# Fitting a minibinder to a GCN5-related N-acetyltransferase

The surface covered by this binder combines an exposed strand edge with neighbouring helices and the target's C-terminal end. The strand offers backbone hydrogen bonds, while the helices present a mixture of hydrophobic, polar and charged side chains. The target is a GCN5-related N-acetyltransferase from Kangiellaceae.

Target sequence: MKTSQETVIKVPVLETERLILRHYQQSDLPAYYEMMADPDITRYLFSGKPMSKHDAWRSMATMAGHWMLNGYGQWALEEKSTGRFVGRAGLIQPEGWPAIEAGWVLHKSAWGKGYATEAGQAAIGYGFEVLNQERIISMIQPDNVPSIKVAERLGESLSKKITLFGIDALEYAIDREAYQKLYK

Starting 63-residue minibinder: MSEKLRRKAERLLERLERRHNGPEARISIRYDPRRDVFIIIVRDGGRESVYLVYKNAIIEFSD

Co-folded model of the target and the binder:
Amino acid sequence: MKTSQETVIKVPVLETERLILRHYQQSDLPAYYEMMADPDITRYLFSGKPMSKHDAWRSMATMAGHWMLNGYGQWALEEKSTGRFVGRAGLIQPEGWPAIEAGWVLHKSAWGKGYATEAGQAAIGYGFEVLNQERIISMIQPDNVPSIKVAERLGESLSKKITLFGIDALEYAIDREAYQKLYK
Amino acid sequence: MSEKLRRKAERLLERLERRHNGPEARISIRYDPRRDVFIIIVRDGGRESVYLVYKNAIIEFSD
């Protein structure tokens, strides 16, 4: 018997070679707290600074809430070989964003394995194949060279310089034509 | 259709056939040439799962 007042939020699961992209769960929080407390990670996020556990919790809750509000979002990344939470990646367009954006944040223990590229490629494919997007962007601070390299490996090209909420960034972008050429 | 995509779909199909080996299991596979993707549908025990296979990932939609 179904209740007429139940709300179900469905987050599809993506499987890549080494990662499961899934919805967030309570057990992700300790590793998420470590990730968001790391100044090497947070200096390029909107906060610009390490997060308290409270702020990190709110950050994860905001990512989960994006799925409810928009029907898509960023996934928790699970490493298949260990079952561990290793980061988040996916698609977002918060209020004020110029377009749907692909983004990635990895726990430091997962750096150097190509996971941002692997997860980003899966997310780009989801945006074009499931969400029927014509264009996907990534907004990256100029000093964030590792993320610029990831964007380039995803097939994104520098489109323009932008300022968003007082922060200068580079807009990298991939359109459907480039997606078809590079991913097919 | 790339060879890599076809092999990915075939490996998934083999995995699903091993997992869903009872007499009520029904698995179908089709290729969508416009999108260059495979779609696999599994019906087993009154449940349905849909898999979308593209070059870089497999997406599972379950109910």
């Amino acid at each position: 018997m179904k209740t007429s007042q139940e709300t179900v939020i469905k987050v599809p699961v993506l499987e890549t070679e080494r990662l499961i992209l899934r919805h967030y769960q309570q057990s992700d929080l300790p590793a998420y707290y470590e990730m968001m407390a790391d100044p090497d990670i947070t200096r390029y996020l909107f906060s610009g600074k390490p997060m308290s556990k409270h702020d990190a919790w709110r950050s994860m809750a905001t990512m989960a809430g994006h799925w409810m509000l928009n029907g898509y979002g960023q996934w928790a990344l699970e490493e298949k070989s260990t079952g561990r939470f290793v980061g988040r990646a996916g698609l977002i367009q918060p209020e004020g964003w110029p377009a749907i954006e692909a983004g990635w944040v990895l726990h430091k223990s997962a750096w150097g394995k190509g996971y941002a590229t692997e997860a980003g490629q899966a997310a780009i494919g989801y945006g074009f194949e499931v969400l029927n997007q014509e264009r996907i962007i990534s907004m990256i601070q100029p000093d964030n060279v590792p993320s610029i390299k990831v964007a380039e490996r995803l097939g994104e090209s520098l489109s323009k310089k932008i300022t968003l909420f007082g922060i200068d960034a580079l807009e990298y972008a991939i359109d459907r034509e480039a997606y078809q050429k590079l991913y097919k | 259709m790339s060879e890599k995509l076809r092999r990915k779909a075939e490996r998934l199909l083999e995995r699903l056939e091993r997992r869903h080996n009872g007499p009520e299991a029904r698995i179908s596979i089709r290729y969508d040439p416009r999108r260059d993707v495979f779609i696999i549908i599994v019906r087993d025990g009154g449940r349905e799962s849909v898999y979308l296979v593209y070059k870089n990932a497999i997406i599972e939609f379950s109910d």

Each variant was made from the best design so far, called the parent. All structures and mutation effects were inferred from computational predictions, and none was measured.

At the start, the binder's fourth strand paired with the target's strand edge, binder I58 and E60 making backbone hydrogen bonds to target E15 and V13, respectively. The binder's third strand and nearby loops met the helices, and binder R15, in its first helix, formed a salt bridge with target E15.

## 1. R35N

Given R35N, the model would expect greatly diminished binding. In the parent, this loop arginine formed a salt bridge with target E129 and hydrogen-bonded to that residue's backbone, while its own backbone bonded to target K184. Asparagine is shorter and uncharged, so lost reach or charge may have mattered, but the variant could not be placed reliably on the target.

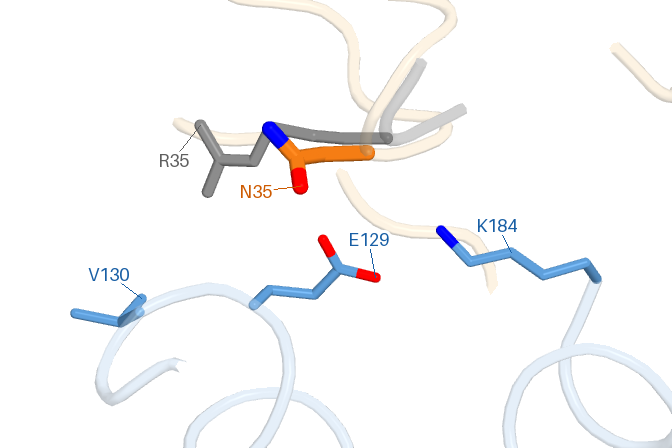
R35N laid onto the parent's pose, with the old side chain gray, the new one orange, and target E129, V130 and K184 blue. Dashes in these pictures mark polar contacts in a single prediction; the text goes by what most predictions agree on, which may be fewer bonds.

## 2. K55F

For binding to the target, K55F was predicted to be detrimental. The loop lysine had rested against target Y183, and phenylalanine touched both Y183 and Q121. Elsewhere, binder F61 gained contact with target Y126, while binder Y54 lost its hydrogen bond to that residue's backbone. The extra packing apparently did not make up for losing this bond or the lysine's charge.

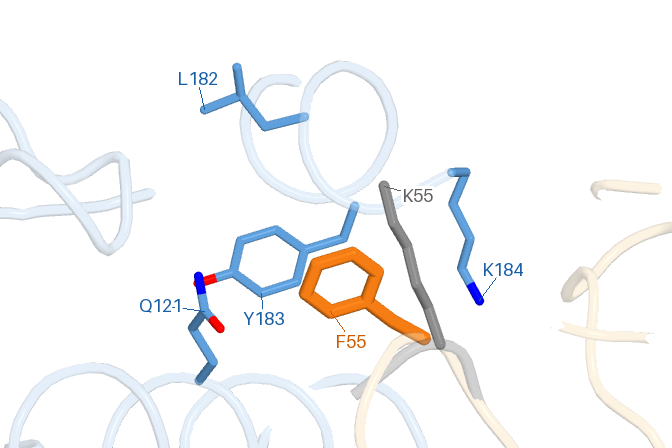
K55F beside target Q121, L182, Y183 and K184.

## 3. K55D

The predicted effect of K55D on binding, judged against the parent, was a large reduction. No dependable binding arrangement emerged. Aspartate lacks the long side chain that lysine laid against target Y183, and it reverses the charge. Together with K55F, this suggested that a flexible, positive residue suited the position.

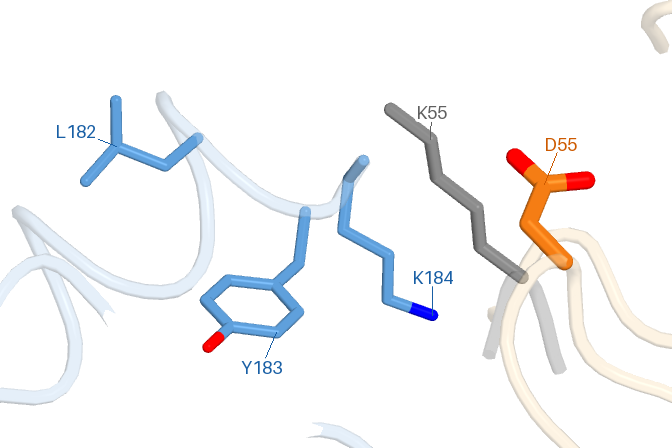
K55D near target L182, Y183 and K184.

## 4. R35K

For R35K, the computed call was better binding. Lysine kept the backbone hydrogen bond to target K184 but gave up arginine's interactions with target E129. Binder Y54 now leaned on E129, losing its contacts with target A122, G125 and Y126. These changes do not readily explain the gain, although lysine, unlike asparagine, preserved a long, positive side chain. This variant became the parent.

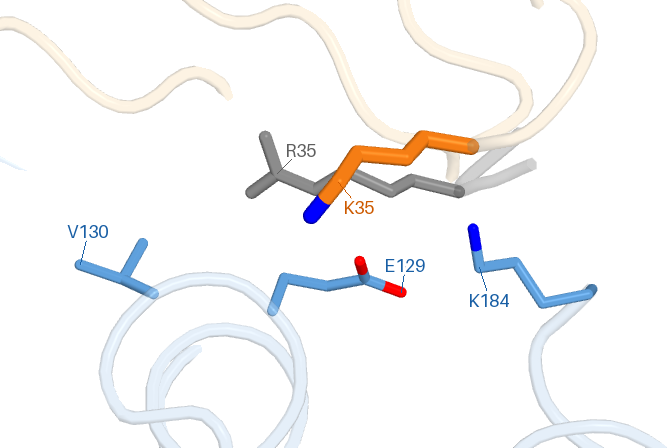
R35K with target E129, V130 and K184.

## 5. Y54I

With Y54I, the model expected improved binding. On the binder's third strand, tyrosine had touched target E129, whereas isoleucine settled against target G125. Glycine leaves a shallow hollow on a helix, which a compact hydrophobic group may fill well. Binder K55 and N56 also regained contact with target Y183, and N56 recovered its hydrogen bond to target Q121. Y54I was carried forward.

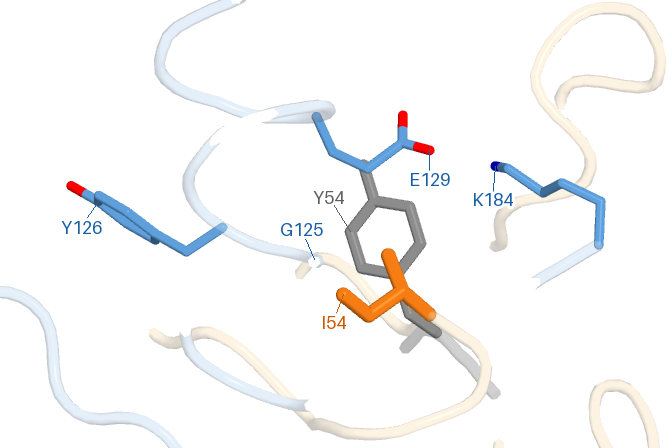
Y54I among target G125, Y126, E129 and K184.

## 6. D36E+I58D+I59N

D36E+I58D+I59N was predicted to be highly detrimental to binding. In the parent, D36 only grazed target K184, but I58 lay against target E15 and I59 against target L14 and Y126. The variant had no reliable placement. An acid beside E15 and a polar group on a hydrophobic patch are both plausible causes, though their effects could not be separated.

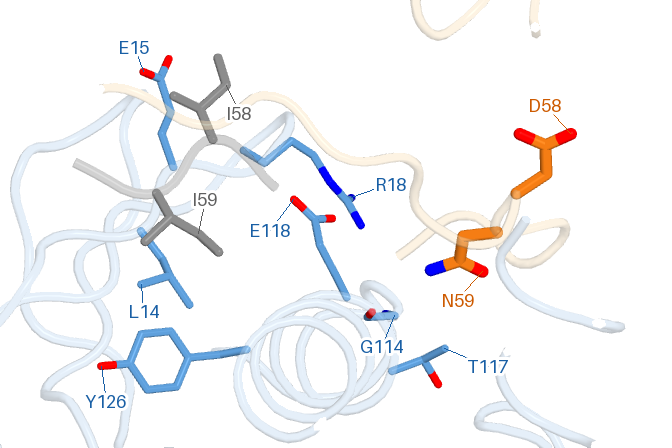
I58D and I59N laid onto the parent's pose, with target residues including L14, E15 and Y126.

## 7. N56L

Judged against the parent, the modelled effect of N56L was neutral. Leucine preserved this loop position's packing against target Q121 and Y183 but could not hydrogen-bond to Q121, and binder I54 gained contact with target E129. The hydrogen bond therefore seemed dispensable when the packing remained. The parent kept N56.

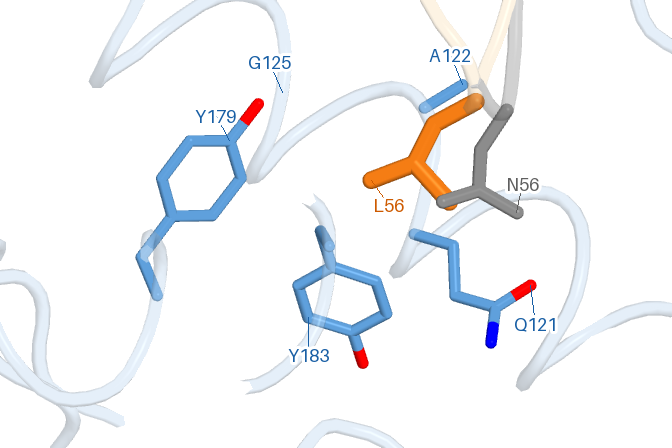
N56L with target Q121, A122, G125, Y179 and Y183.

## 8. I54L+A57V+D63N

For I54L+A57V+D63N, the call was no difference in predicted binding. Binder L54 touched target E129 as well as G125, and binder V57 reached target L14 as well as A122. The binder's last residue still only brushed target K10. Meanwhile, binder K55 and N56 lost contact with target Y183, and N56 lost its bond to target Q121. Gains and losses may have cancelled, and the parent stayed.

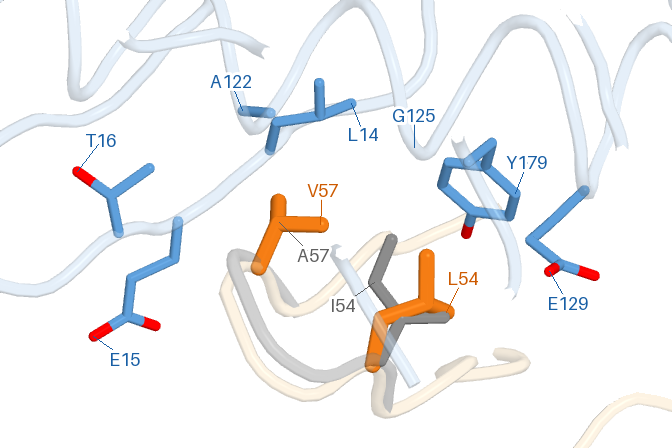
I54L and A57V with target residues including L14, A122, G125 and E129.

## 9. K35R

Given K35R, the model would expect essentially unaltered binding. Arginine restored the salt bridge and hydrogen bond to target E129, and binder I54 also touched that residue. Lysine's earlier advantage was not apparent now that I54 had replaced tyrosine, suggesting that the preference depended on its surroundings. K35 was retained.

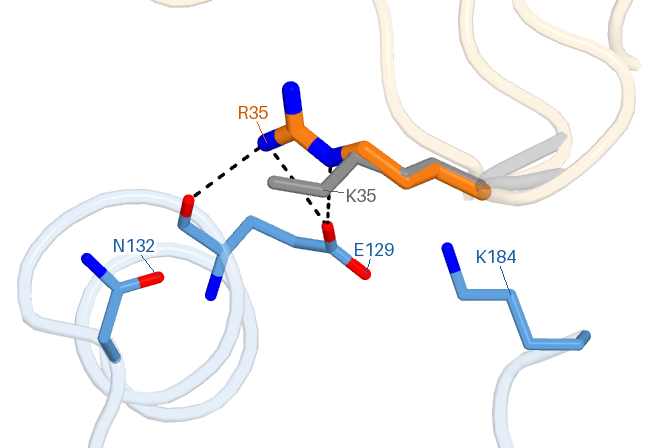
K35R near target E129, N132 and K184.

## 10. L52M+I58Q+S62D

For predicted binding, L52M+I58Q+S62D was strongly detrimental. Binder M52 packed against target V130, which leucine had only skimmed. Binder Q58 kept the strand pairing and added a hydrogen bond to target E15, while position 62 remained at the fringe near target K10. Binder K35 gained bonds to target E129 and N132, but binder N56 lost its bond to target Q121 and its packing on Y183.

These contacts do not account for so large a drop. Replacing a strand-favoring isoleucine or adding negative charge may have contributed.

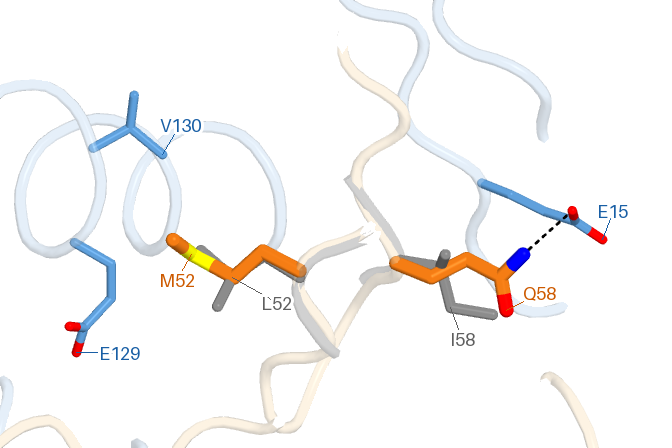
I58Q and L52M with target E15, E129 and V130.

## 11. I59W

The expected effect of I59W, relative to the parent, was a large reduction in binding. Isoleucine had fitted against target L14 and Y126, and with tryptophan the model found no convincing complex. Both residues are hydrophobic, so the likely difficulty was fitting a bulky ring into the space beside the paired strands.

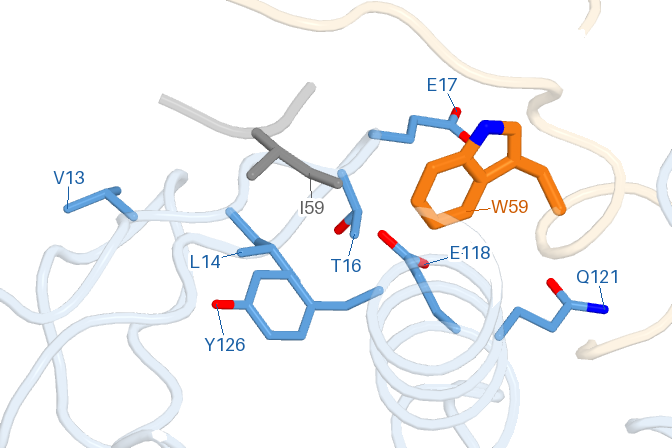
I59W laid onto the parent's pose, with target residues including V13, L14 and Y126.

## 12. I54V+I58K+D63A

For I54V+I58K+D63A, the computed call was much worse binding. The mutations shortened the side chain facing target G125, replaced the isoleucine against target E15, and trimmed a peripheral residue near target K10. The binder's position became uncertain. Lysine might seem a natural partner for E15, yet this combination, like the others that removed I58, fared badly. None tested that position alone.

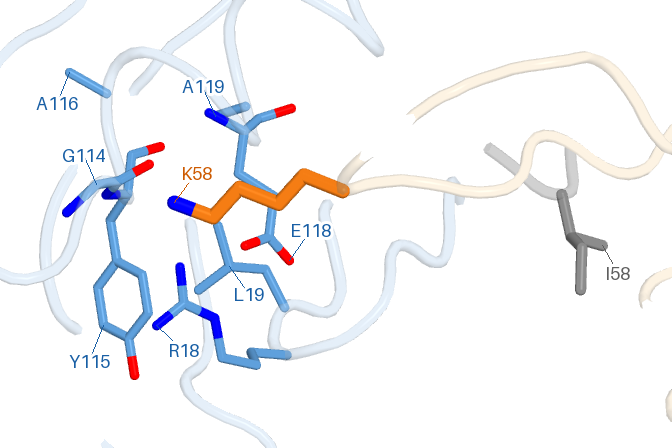
I58K laid onto the parent's pose, with target residues including R18, Y115 and E118.

## 13. F61D

With F61D, the model expected sharply diminished binding. On the binder's fourth strand, phenylalanine had covered target P12, Y126 and V130. Aspartate made no lasting contact, as might be expected of a small, charged group facing a nonpolar patch. A new hydrogen bond from binder K55 to the backbone of target L182 evidently did not compensate.

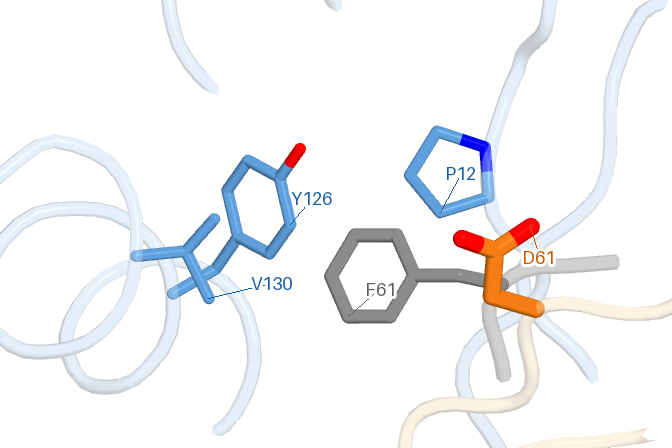
F61D with target P12, Y126 and V130.

## 14. S62A

For binding to the target, S62A was predicted to be neutral. Serine and alanine both made only glancing contact with target K10, so the hydroxyl probably contributed little at this end of the strand. The parent was unchanged.

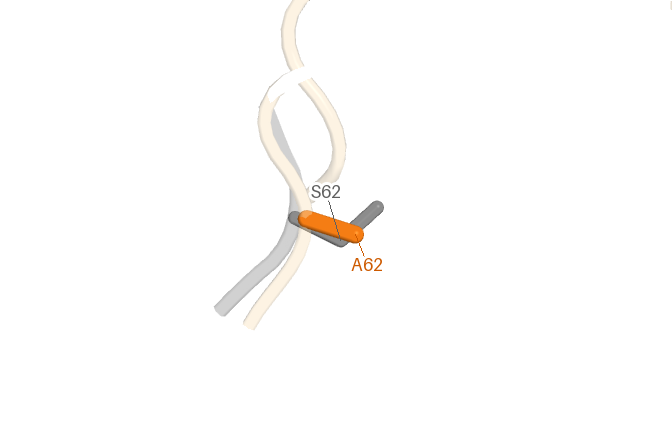
S62A, with no target residue close enough to be drawn.

## 15. D36G+V37Y+E60R

The predicted effect of D36G+V37Y+E60R on binding, judged against the parent, was an improvement. On the binder's second strand, Y37 packed against target E129, which valine had scarcely reached, while position 36 stayed marginal near target K184. Binder R60 preserved the backbone pairing with target V13 and added packing against it. Binder I54 also gained contact with E129, and binder K55 bonded to the backbone of target L182.

Broader packing may have helped, as may removing two acids from a binder facing target glutamates. No single mutation could be credited, and all three passed into the new parent.

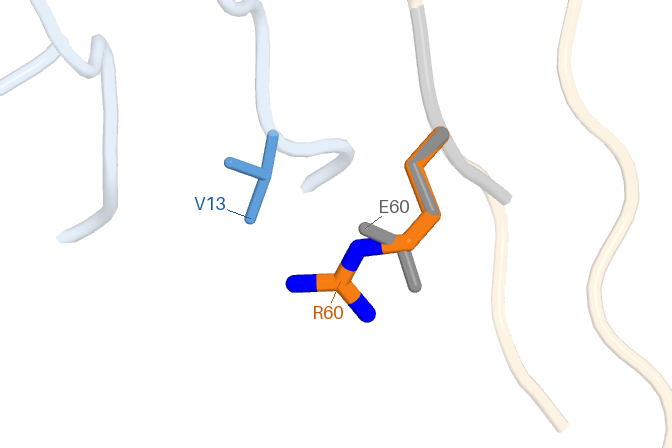
E60R beside target V13.

## 16. G36A+I59V+D63E

Given G36A+I59V+D63E, the model would expect diminished binding. Binder positions 36 and 63 remained peripheral. V59 still touched target L14 and Y126, but binder F61 lost its contact with Y126. The smaller valine may have loosened this hydrophobic cluster, although the other mutations could also have been responsible.

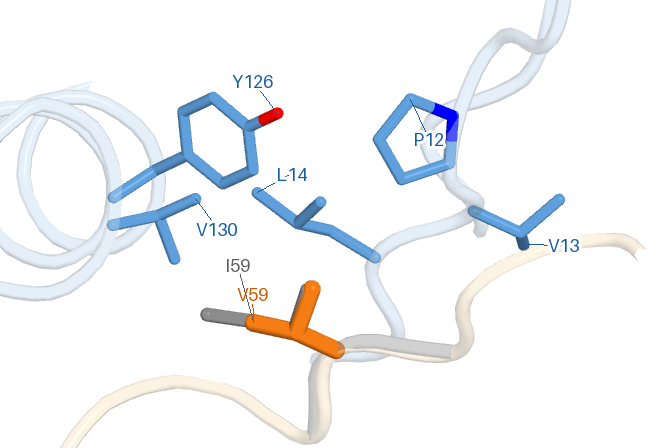
I59V with target P12, V13, L14, Y126 and V130.

## 17. S62Q

S62Q was neutral for modelled binding. Despite its greater length, glutamine only brushed target K10, as serine had. This agreed with S62A in suggesting a tolerant position, and the parent kept serine.

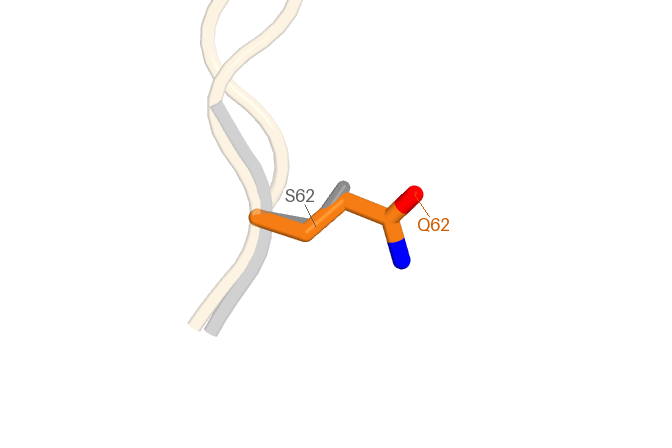
S62Q, with no target residue near enough to show.

## What the predictions favor

The best design carried R35K+D36G+V37Y+Y54I+E60R. It was predicted to bind far better than the starting design, with a confidently modelled interface.

Final sequence: MSEKLRRKAERLLERLERRHNGPEARISIRYDPRKGYFIIIVRDGGRESVYLVIKNAIIRFSD

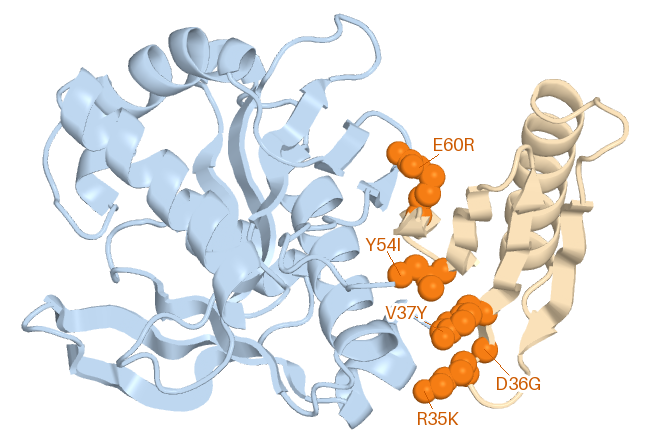
The final complex, with the target pale blue, the binder pale orange and side chains that differ from the start as orange spheres.

The predictions favor a binder strand that pairs with target V13 and E15 and lays hydrophobic side chains on the adjoining patch. Binder position 59 suits a medium-sized isoleucine against target L14 and Y126, and position 61 suits phenylalanine over target P12, Y126 and V130. Tryptophan at 59 and aspartate at 61 are best avoided. Keeping binder I58 also looks prudent, although that evidence comes only from combined mutations.

Along the helices, the predictions favor a compact hydrophobic residue at binder position 54 over target G125, lysine rather than phenylalanine or aspartate at 55, and a long, positive residue rather than asparagine at 35. Binder G36, Y37 and R60 are supported as a group. Binder position 56 accepts asparagine or leucine, and 62 accepts serine, alanine or glutamine. Extra hydrogen bonds or salt bridges alone were a poor guide to predicted improvement, so preserving the strand pairing and hydrophobic fit should come first.